# A minibinder against a Methanosarcinales Toprim domain-containing protein

The binder covered a mostly helical surface of a Toprim domain-containing protein from Methanosarcinales, where nonpolar side chains lay among acidic and basic ones and the C-terminal tail ran along one edge. The starting design was a helical minibinder of 69 residues. Every structure and every outcome described here came from computational prediction, not measurement.

Target sequence: MGWWEEVRCDERIELLIQTLEELKELSNDGIPIVVEGIRDVRTLRALGIEGQIIHLGHGSVINFAEELGRRYSEIIILTDWDKRGDELSQRIAKSFRALGGKPNTRIRGRFKKLAMRDTKDVEGLYGLFLKISH

Starting binder: QLSKKTKRRLAKILLSIIRNRLQEARESGDASKAEEYEKQYEKLKSAMDGADDDEAIDKVMEYFEKENQ

Backbone model:
């Protein structure tokens, strides 16, 4: 196991905050955030995200990516960082990229790395930031 | 441990949480909670916008510490 996986608690907190701040900046620049459900939308709003947040519907991932490709050149994918969310992230990214878009999965990857031991989704980030405030 | 700069950044995130609670209380029609959250948000926000925000950062952190007791 590499030394980078032993990030200190205070460094992990700083990286979580930095990742949220970067997400906010990208969102403020007009890049939409794609999440799995309405609870994730509510969580991101609570954490100060003010840009467009789009949650998945019941329809085809391909149709969803096509609609996004008509409106946006970039998207940020923030599906759950469990096995199913990993698969959804890959499918959305593949479809959006195939349509000429630039999917951003880097933000999700950072949250997964930093928060996976505490939570498996965006909704859990809310509780994590409250816990850090103690 | 946490630097003053990092505490300030965390405090801004926590202020967003209070603002969201205020909005939710207003939408649900809970006037008592909306009044409480509005007073706290305005007090902490005003302190955080001041030139010297060290005390304000501590007050934001203290607010959430009391909530978890």

The binder's first helix made most of the contact, laying its Ile13 and Ile17 against the target's nonpolar residues, while its third helix met the target's C-terminal end. Each step made replacements in the current lead, the best design up to that point, and was compared with it.

## 1. I18G and E65R

The predicted effect of I18G with E65R was positive, and the variant became the current lead. Binder position 18, in the first helix, had no stable target contact before or after. In the third helix, Arg65 rested against target His134, just as Glu65 had. The contacts did not explain the gain.

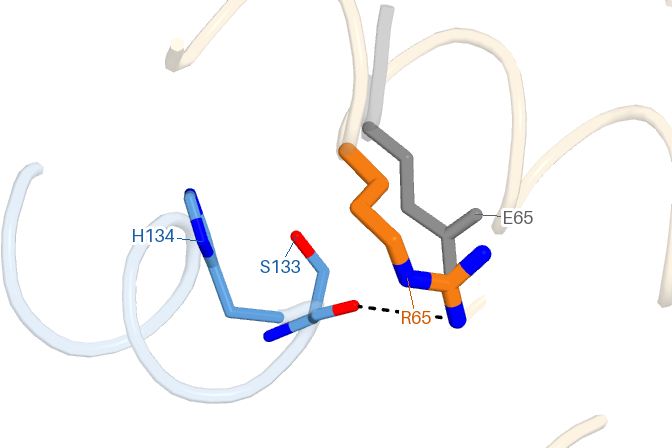
E65R near target Ser133 and His134, with the old side chain in gray, the new one in orange and target residues in blue. These views use one predicted model apiece and draw its polar contacts as dashes; the text goes by what most predictions agree on, which may be fewer bonds.

## 2. R9Y and F64V

R9Y and F64V had a strongly negative predicted effect and were dropped. No reliable bound arrangement emerged. In the first helix, binder Arg9 had leaned on target Ile17 and formed a salt bridge with Glu21, which tyrosine cannot do. In the third, binder Phe64 had touched target Leu130, perhaps beyond a valine's reach.

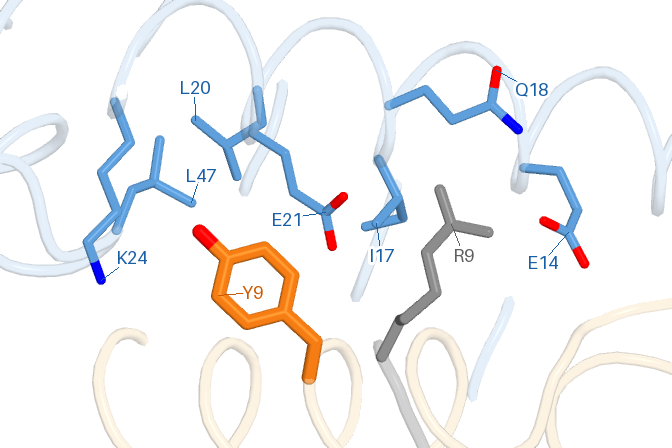
R9Y with target residues including Glu14, Ile17 and Glu21.

## 3. R9K and N20F

With R9K and N20F the predicted effect was neutral, so the current lead stayed. Binder Lys9 lay against target Ile17 and Glu21 but lacked arginine's salt bridge. Further along the first helix, Asn20 had touched only target Ala46, whereas Phe20 also covered Arg42 and Arg45. Binder Glu24 gained a salt bridge to target Arg42. A loss and a gain may have cancelled.

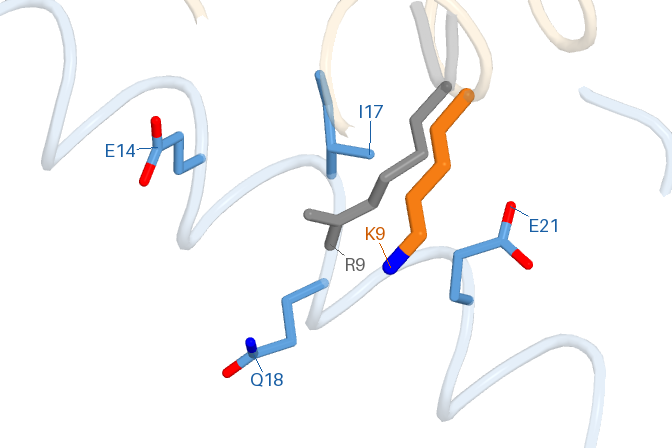
R9K beside target Glu14, Ile17, Gln18 and Glu21.

## 4. L2D and L14P

The pair L2D and L14P was rejected for a large negative predicted effect. The complex could not be modelled with confidence. Binder Leu2, in the N-terminal loop, had contacted target Asp10 and Ile13, so aspartate there risked charge repulsion. Binder Leu14 had met target Leu130 and Ser133, and proline probably disturbed the first helix around it.

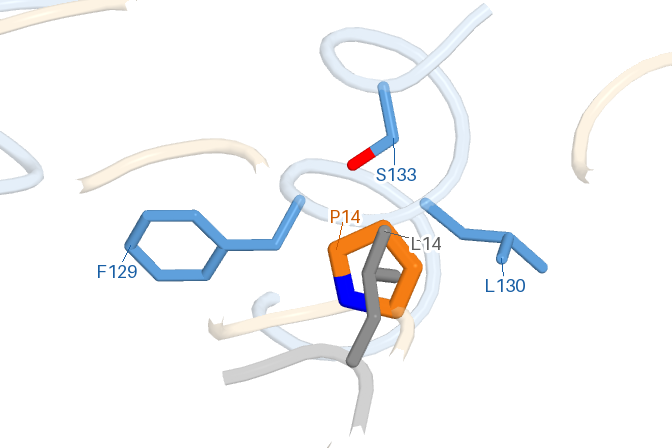
L14P near target Phe129, Leu130 and Ser133.

## 5. N20F and N68Q

N20F together with N68Q gave a positive predicted effect, and both were carried forward. Binder Phe20 again spread from target Ala46 onto Arg42 and Arg45, whose long side chains can suit an aromatic ring. In the binder's C-terminal loop, Gln68 gave up asparagine's hydrogen bond to target His134 but touched both that residue and Leu130. Binder Arg9 added a salt bridge to target Glu14. Neither replacement was tested alone.

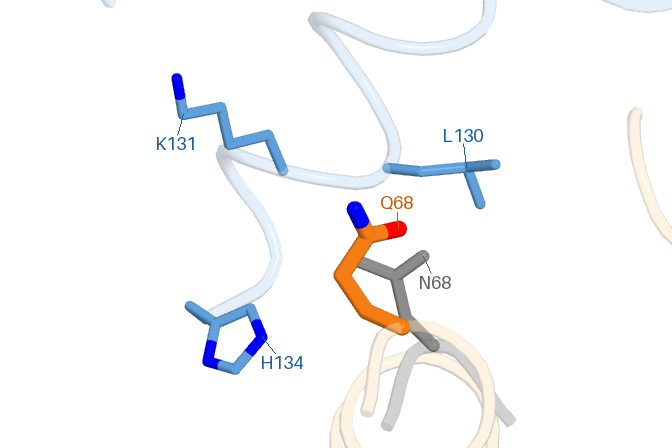
N68Q beside target Leu130, Lys131 and His134.

## 6. T6L and L14F

For T6L and L14F, both in the first helix, the predicted effect was positive, making this the current lead. Binder Leu6 traded threonine's hydrogen bond to target Glu14 for packing against Glu14 and Ile17. Binder Phe14 kept leucine's contact with target Leu130 but left Ser133.

Elsewhere, binder Ser16 reached target Leu47, and binder Arg65 reached target Leu130. The binder's Leu10 and Met61 came away from target Ser133, and its Phe64 drew back from target Leu130. Better nonpolar packing was a plausible cause, though the credit could not be divided.

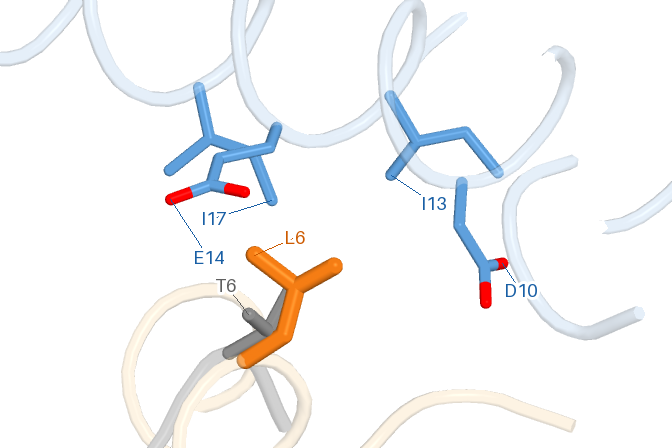
T6L among target Asp10, Ile13, Glu14 and Ile17.

## 7. F20L and E24N

Introducing F20L and E24N had a sharply negative predicted effect, and neither was kept. The model found no dependable placement for the binder. The pair removed the ring that covered target Arg42, Arg45 and Ala46, along with the charge that let binder Glu24 pair with target Arg42.

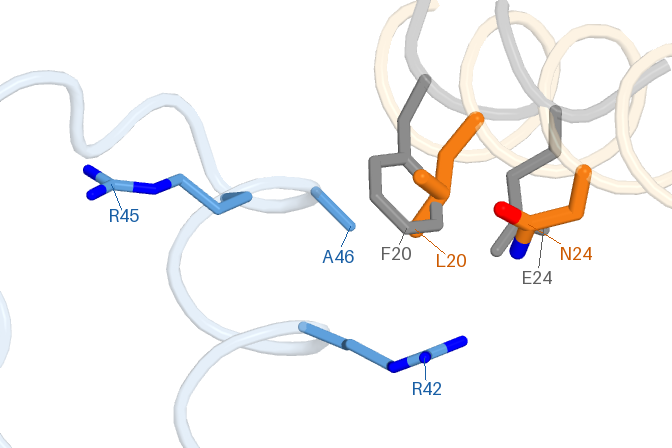
F20L and E24N near target Arg42, Arg45 and Ala46.

## 8. K7R and A51P

K7R and A51P were negative in predicted effect and were discarded. Neither binder site, in the first helix and a loop respectively, held a lasting target contact in either form. Binder Phe14 gained target Phe129, while binder Ser16 lost target Leu47 and binder Arg65 lost its packing on target Leu130. Any influence was presumably indirect.

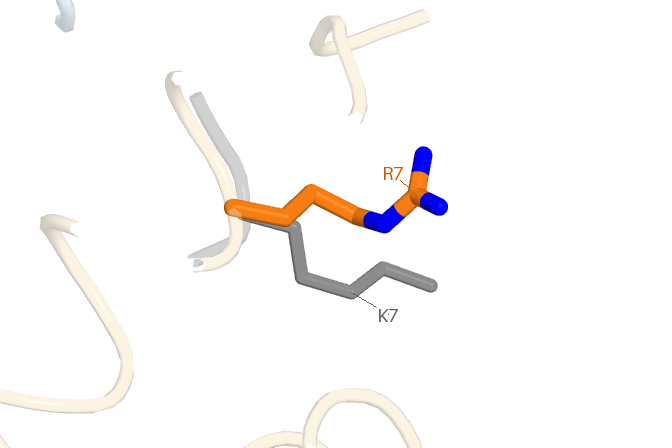
K7R, with no target residue near enough to draw.

## 9. D52N and I57V

A negative predicted effect followed D52N and I57V, leaving the current lead in place. These binder sites, in a loop and the third helix, also lay off the interface. Binder Phe14 picked up target Phe129 and Ser133, and the same two contacts vanished as in step 8. The cause was unclear.

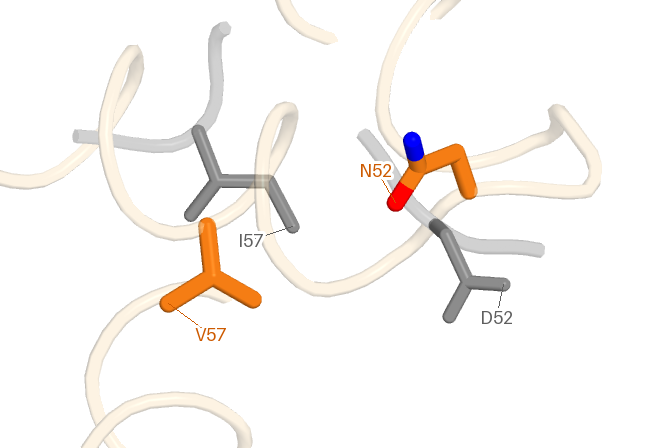
D52N and I57V, with the old binder laid onto the new pose and no target residue near enough to draw.

## 10. L2E and L10F

The predicted effect of L2E with L10F was strongly negative, and the pair was set aside. Binder Glu2 lost leucine's contact with target Ile13. In the first helix, Leu10 had touched target Ile17 and Ile132, and Phe10 added Trp3, Val7, Ile13 and Phe129.

Binder Leu6, Lys7 and Met61 also reached the target's N-terminal tryptophans. However, binder Leu6 left target Ile17, and binder Ile17 left target Leu47 and Leu130. The new contacts seemed to come at the expense of central packing.

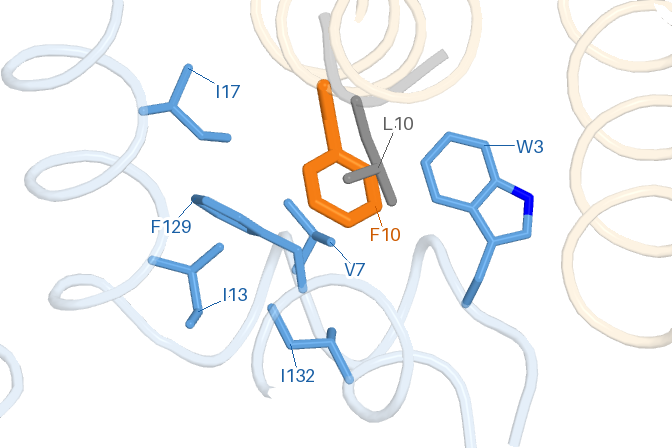
L10F among target Trp3, Val7, Ile13, Ile17, Phe129 and Ile132.

## 11. F20L and R65D

Combining F20L with R65D produced a large negative predicted effect, and both were dropped. No trustworthy complex was obtained. Besides removing the binder's Phe20 ring, the pair took away Arg65, which in the current lead hydrogen-bonded to the backbone of target Leu130 and Ile132 and lay against Leu130 and Ser133. Aspartate is short and cannot donate such bonds.

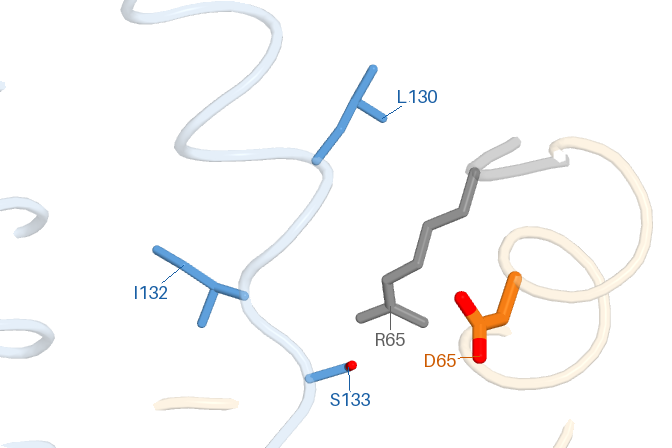
R65D near target Leu130, Ile132 and Ser133, with the variant laid onto the earlier design's pose.

## 12. R9L and F14V

R9L and F14V proved strongly negative in predicted effect and were not retained. The binder's position became uncertain. Leucine could not reproduce the salt bridges from binder Arg9 to target Glu14 and Glu21. Valine offered less surface than binder Phe14 had presented to target Leu130, and it is less suited to a helix.

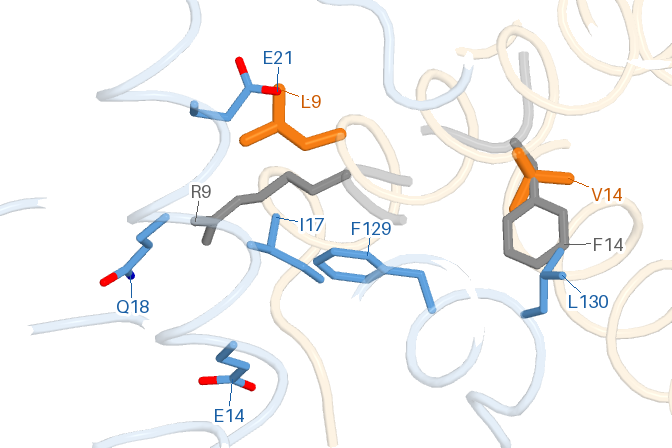
R9L and F14V with target Glu14, Ile17, Glu21, Phe129 and Leu130.

## 13. R19K and R26Q

R19K with R26Q had essentially no predicted effect, and the current lead was kept. In the first helix, binder Lys19 did not maintain arginine's salt bridge to target Glu50, while position 26 had no regular target contact either way. That bridge therefore appeared dispensable.

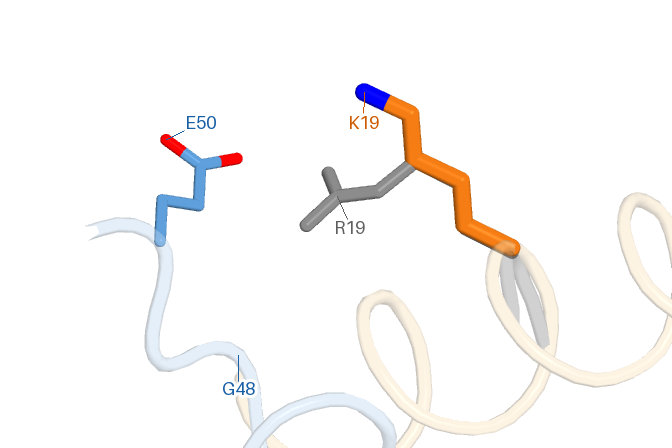
R19K near target Gly48 and Glu50.

## 14. R19K and R65M

When R19K was paired with R65M, the predicted effect was heavily negative and the variant was rejected. The bridge to target Glu50 disappeared again. Binder Met65 still touched target Leu130, but lost Ser133 and arginine's hydrogen bonds to the target backbone. Since R19K had been tolerated in step 13, R65M was the likelier cause, suggesting that nonpolar bulk could not substitute for those bonds.

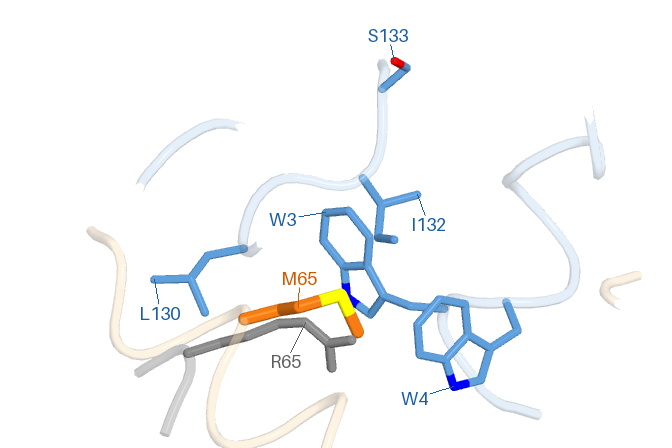
R65M with target residues including Leu130, Ile132 and Ser133.

## 15. Q1M and L6Y

Q1M and L6Y were discarded after a strongly negative predicted effect. At the binder's N-terminus, Gln1 had only grazed the target, whereas Met1 made a backbone hydrogen bond to target Asp10. Binder Tyr6 kept leucine's contacts with target Glu14 and Ile17 and added a hydrogen bond to Gln18. Binder Leu2 and Ser3 bonded to target Asp10 and Glu14, respectively.

Against this, binder Arg9 lost target Ile17 and its bridge to Glu14, and binder Leu10 lost target Ile132. The added bonds apparently did not compensate.

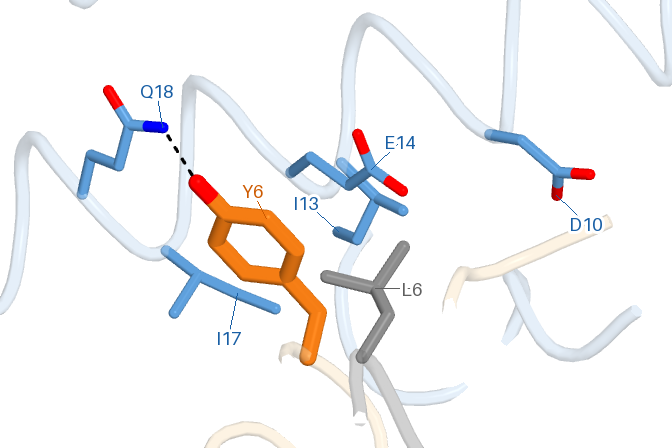
L6Y among target Asp10, Ile13, Glu14, Ile17 and Gln18.

## 16. L10S and F20M

For L10S and F20M the predicted effect was large and negative, so neither was adopted. No convincing binding mode remained. Serine put a small polar group where binder Leu10 had met target Ile17 and Ile132, and methionine replaced the flat ring over target Arg42, Arg45 and Ala46 with a flexible chain. Either could have been responsible.

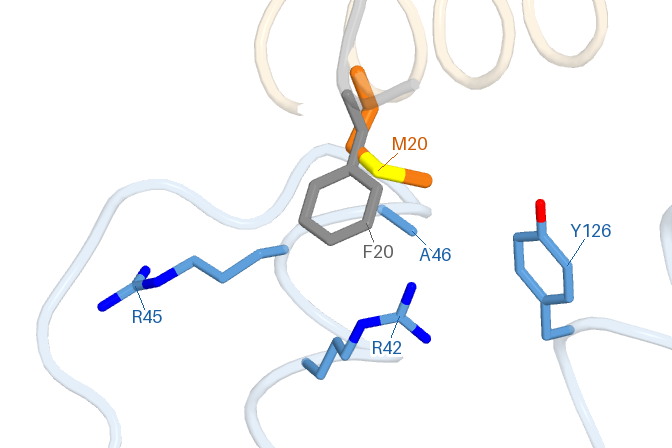
F20M near target Arg42, Arg45, Ala46 and Tyr126, with the variant laid onto the earlier design's pose.

## 17. F20L and E24W

F20L with E24W had a steeply negative predicted effect and was dropped. The binder again could not be placed reliably. Its Phe20 ring was gone, and tryptophan could not preserve the salt bridge to target Arg42. Every variant carrying F20L had fared this way, which pointed to the ring's importance. However, each had a second replacement, and earlier designs had been placed with Asn20.

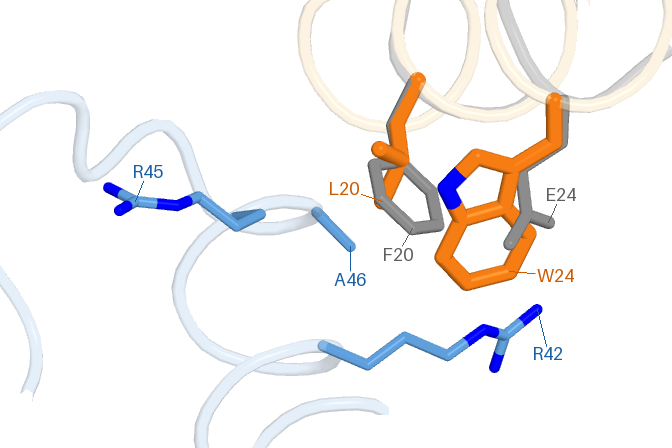
F20L and E24W near target Arg42, Arg45 and Ala46, with the variant laid onto the earlier design's pose.

## 18. L6V and F14Q

The replacements L6V and F14Q gave a strongly negative predicted effect and went no further. Binder Val6 touched target Glu14 but no longer Ile17. Binder Gln14 exchanged packing on target Leu130 for a hydrogen bond to the backbone of Phe129. The contacts from binder Ser16 to target Leu47 and from binder Arg19 to target Glu50 also lapsed. Reduced nonpolar coverage was a likely explanation.

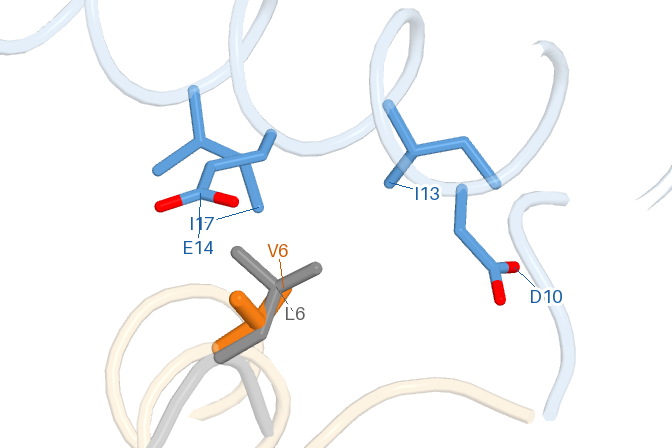
L6V among target Asp10, Ile13, Glu14 and Ile17.

## 19. F64I and Q69N

With F64I and Q69N, the predicted effect was very negative, and the current lead stood. Binder Phe64 had only brushed target Leu130, and Ile64 brushed Ser133 instead. The binder's last residue, previously without steady contact, just reached target His134.

Binder Leu2 gained target Asp10, but binder Ser16, Ile17 and Arg19 lost target Leu47, Leu130 and Glu50, respectively. Phe64 may have supported the binder's own helix packing, as its slight target contact hardly explained so large a drop.

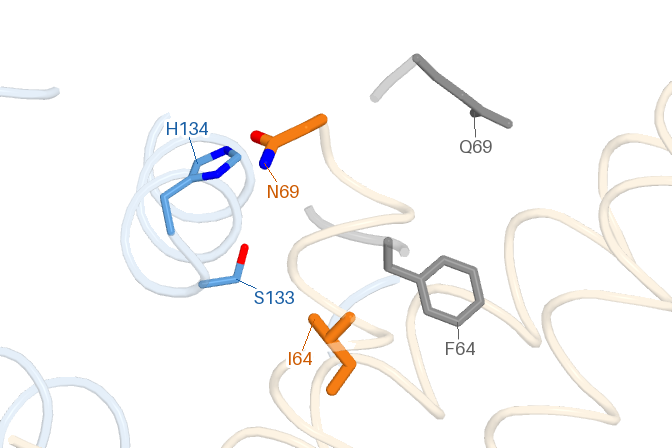
F64I and Q69N near target Ser133 and His134, with the old binder laid onto the new pose.

## The final design

The best design overall came from step 6 and carried T6L, L14F, I18G, N20F, E65R and N68Q. Its predicted binding was far better than that of the starting design, and its interface was modelled with confidence.

Final binder: QLSKKLKRRLAKIFLSIGRFRLQEARESGDASKAEEYEKQYEKLKSAMDGADDDEAIDKVMEYFRKEQQ

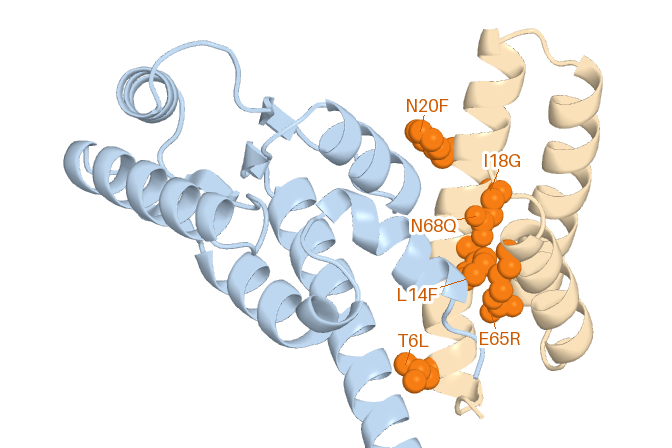
The final complex, with the target in pale blue, the binder in pale orange and side chains that differ from the start as orange spheres.

## What this target wants from a binder

The predictions favored a helix with a nonpolar face. Leucines at binder positions 2, 6 and 10 covered the patch around target Ile13, Ile17 and Ile132, and binder Phe14 met target Leu130. Binder Ile13 and Ile17 were never varied, but sat centrally against target Ile17, Leu20, Leu47, Tyr126, Phe129 and Leu130. At binder position 20, the preference was for an aromatic ring over target Arg42, Arg45 and Ala46.

Around that face, the models favored a positive charge at binder position 9, preferably arginine, for target Glu14 and Glu21, and glutamate at 24 for target Arg42. Arginine at binder position 65 supplied hydrogen bonds to the backbone of target Leu130 and Ile132. Binder Arg21 bonded to target Tyr126 but went untested, and the bridge from binder Arg19 seemed optional.

All replacements came in pairs, so individual preferences remained inferences. The predictions argued against acidic residues at binder position 2, aromatic rings at 6 or 10, uncharged residues at 9, small or polar residues or proline at 14, and aliphatic substitutes for Phe20, Phe64 or Arg65. They also disfavored extra contacts at the edge when these came with a loss of central packing.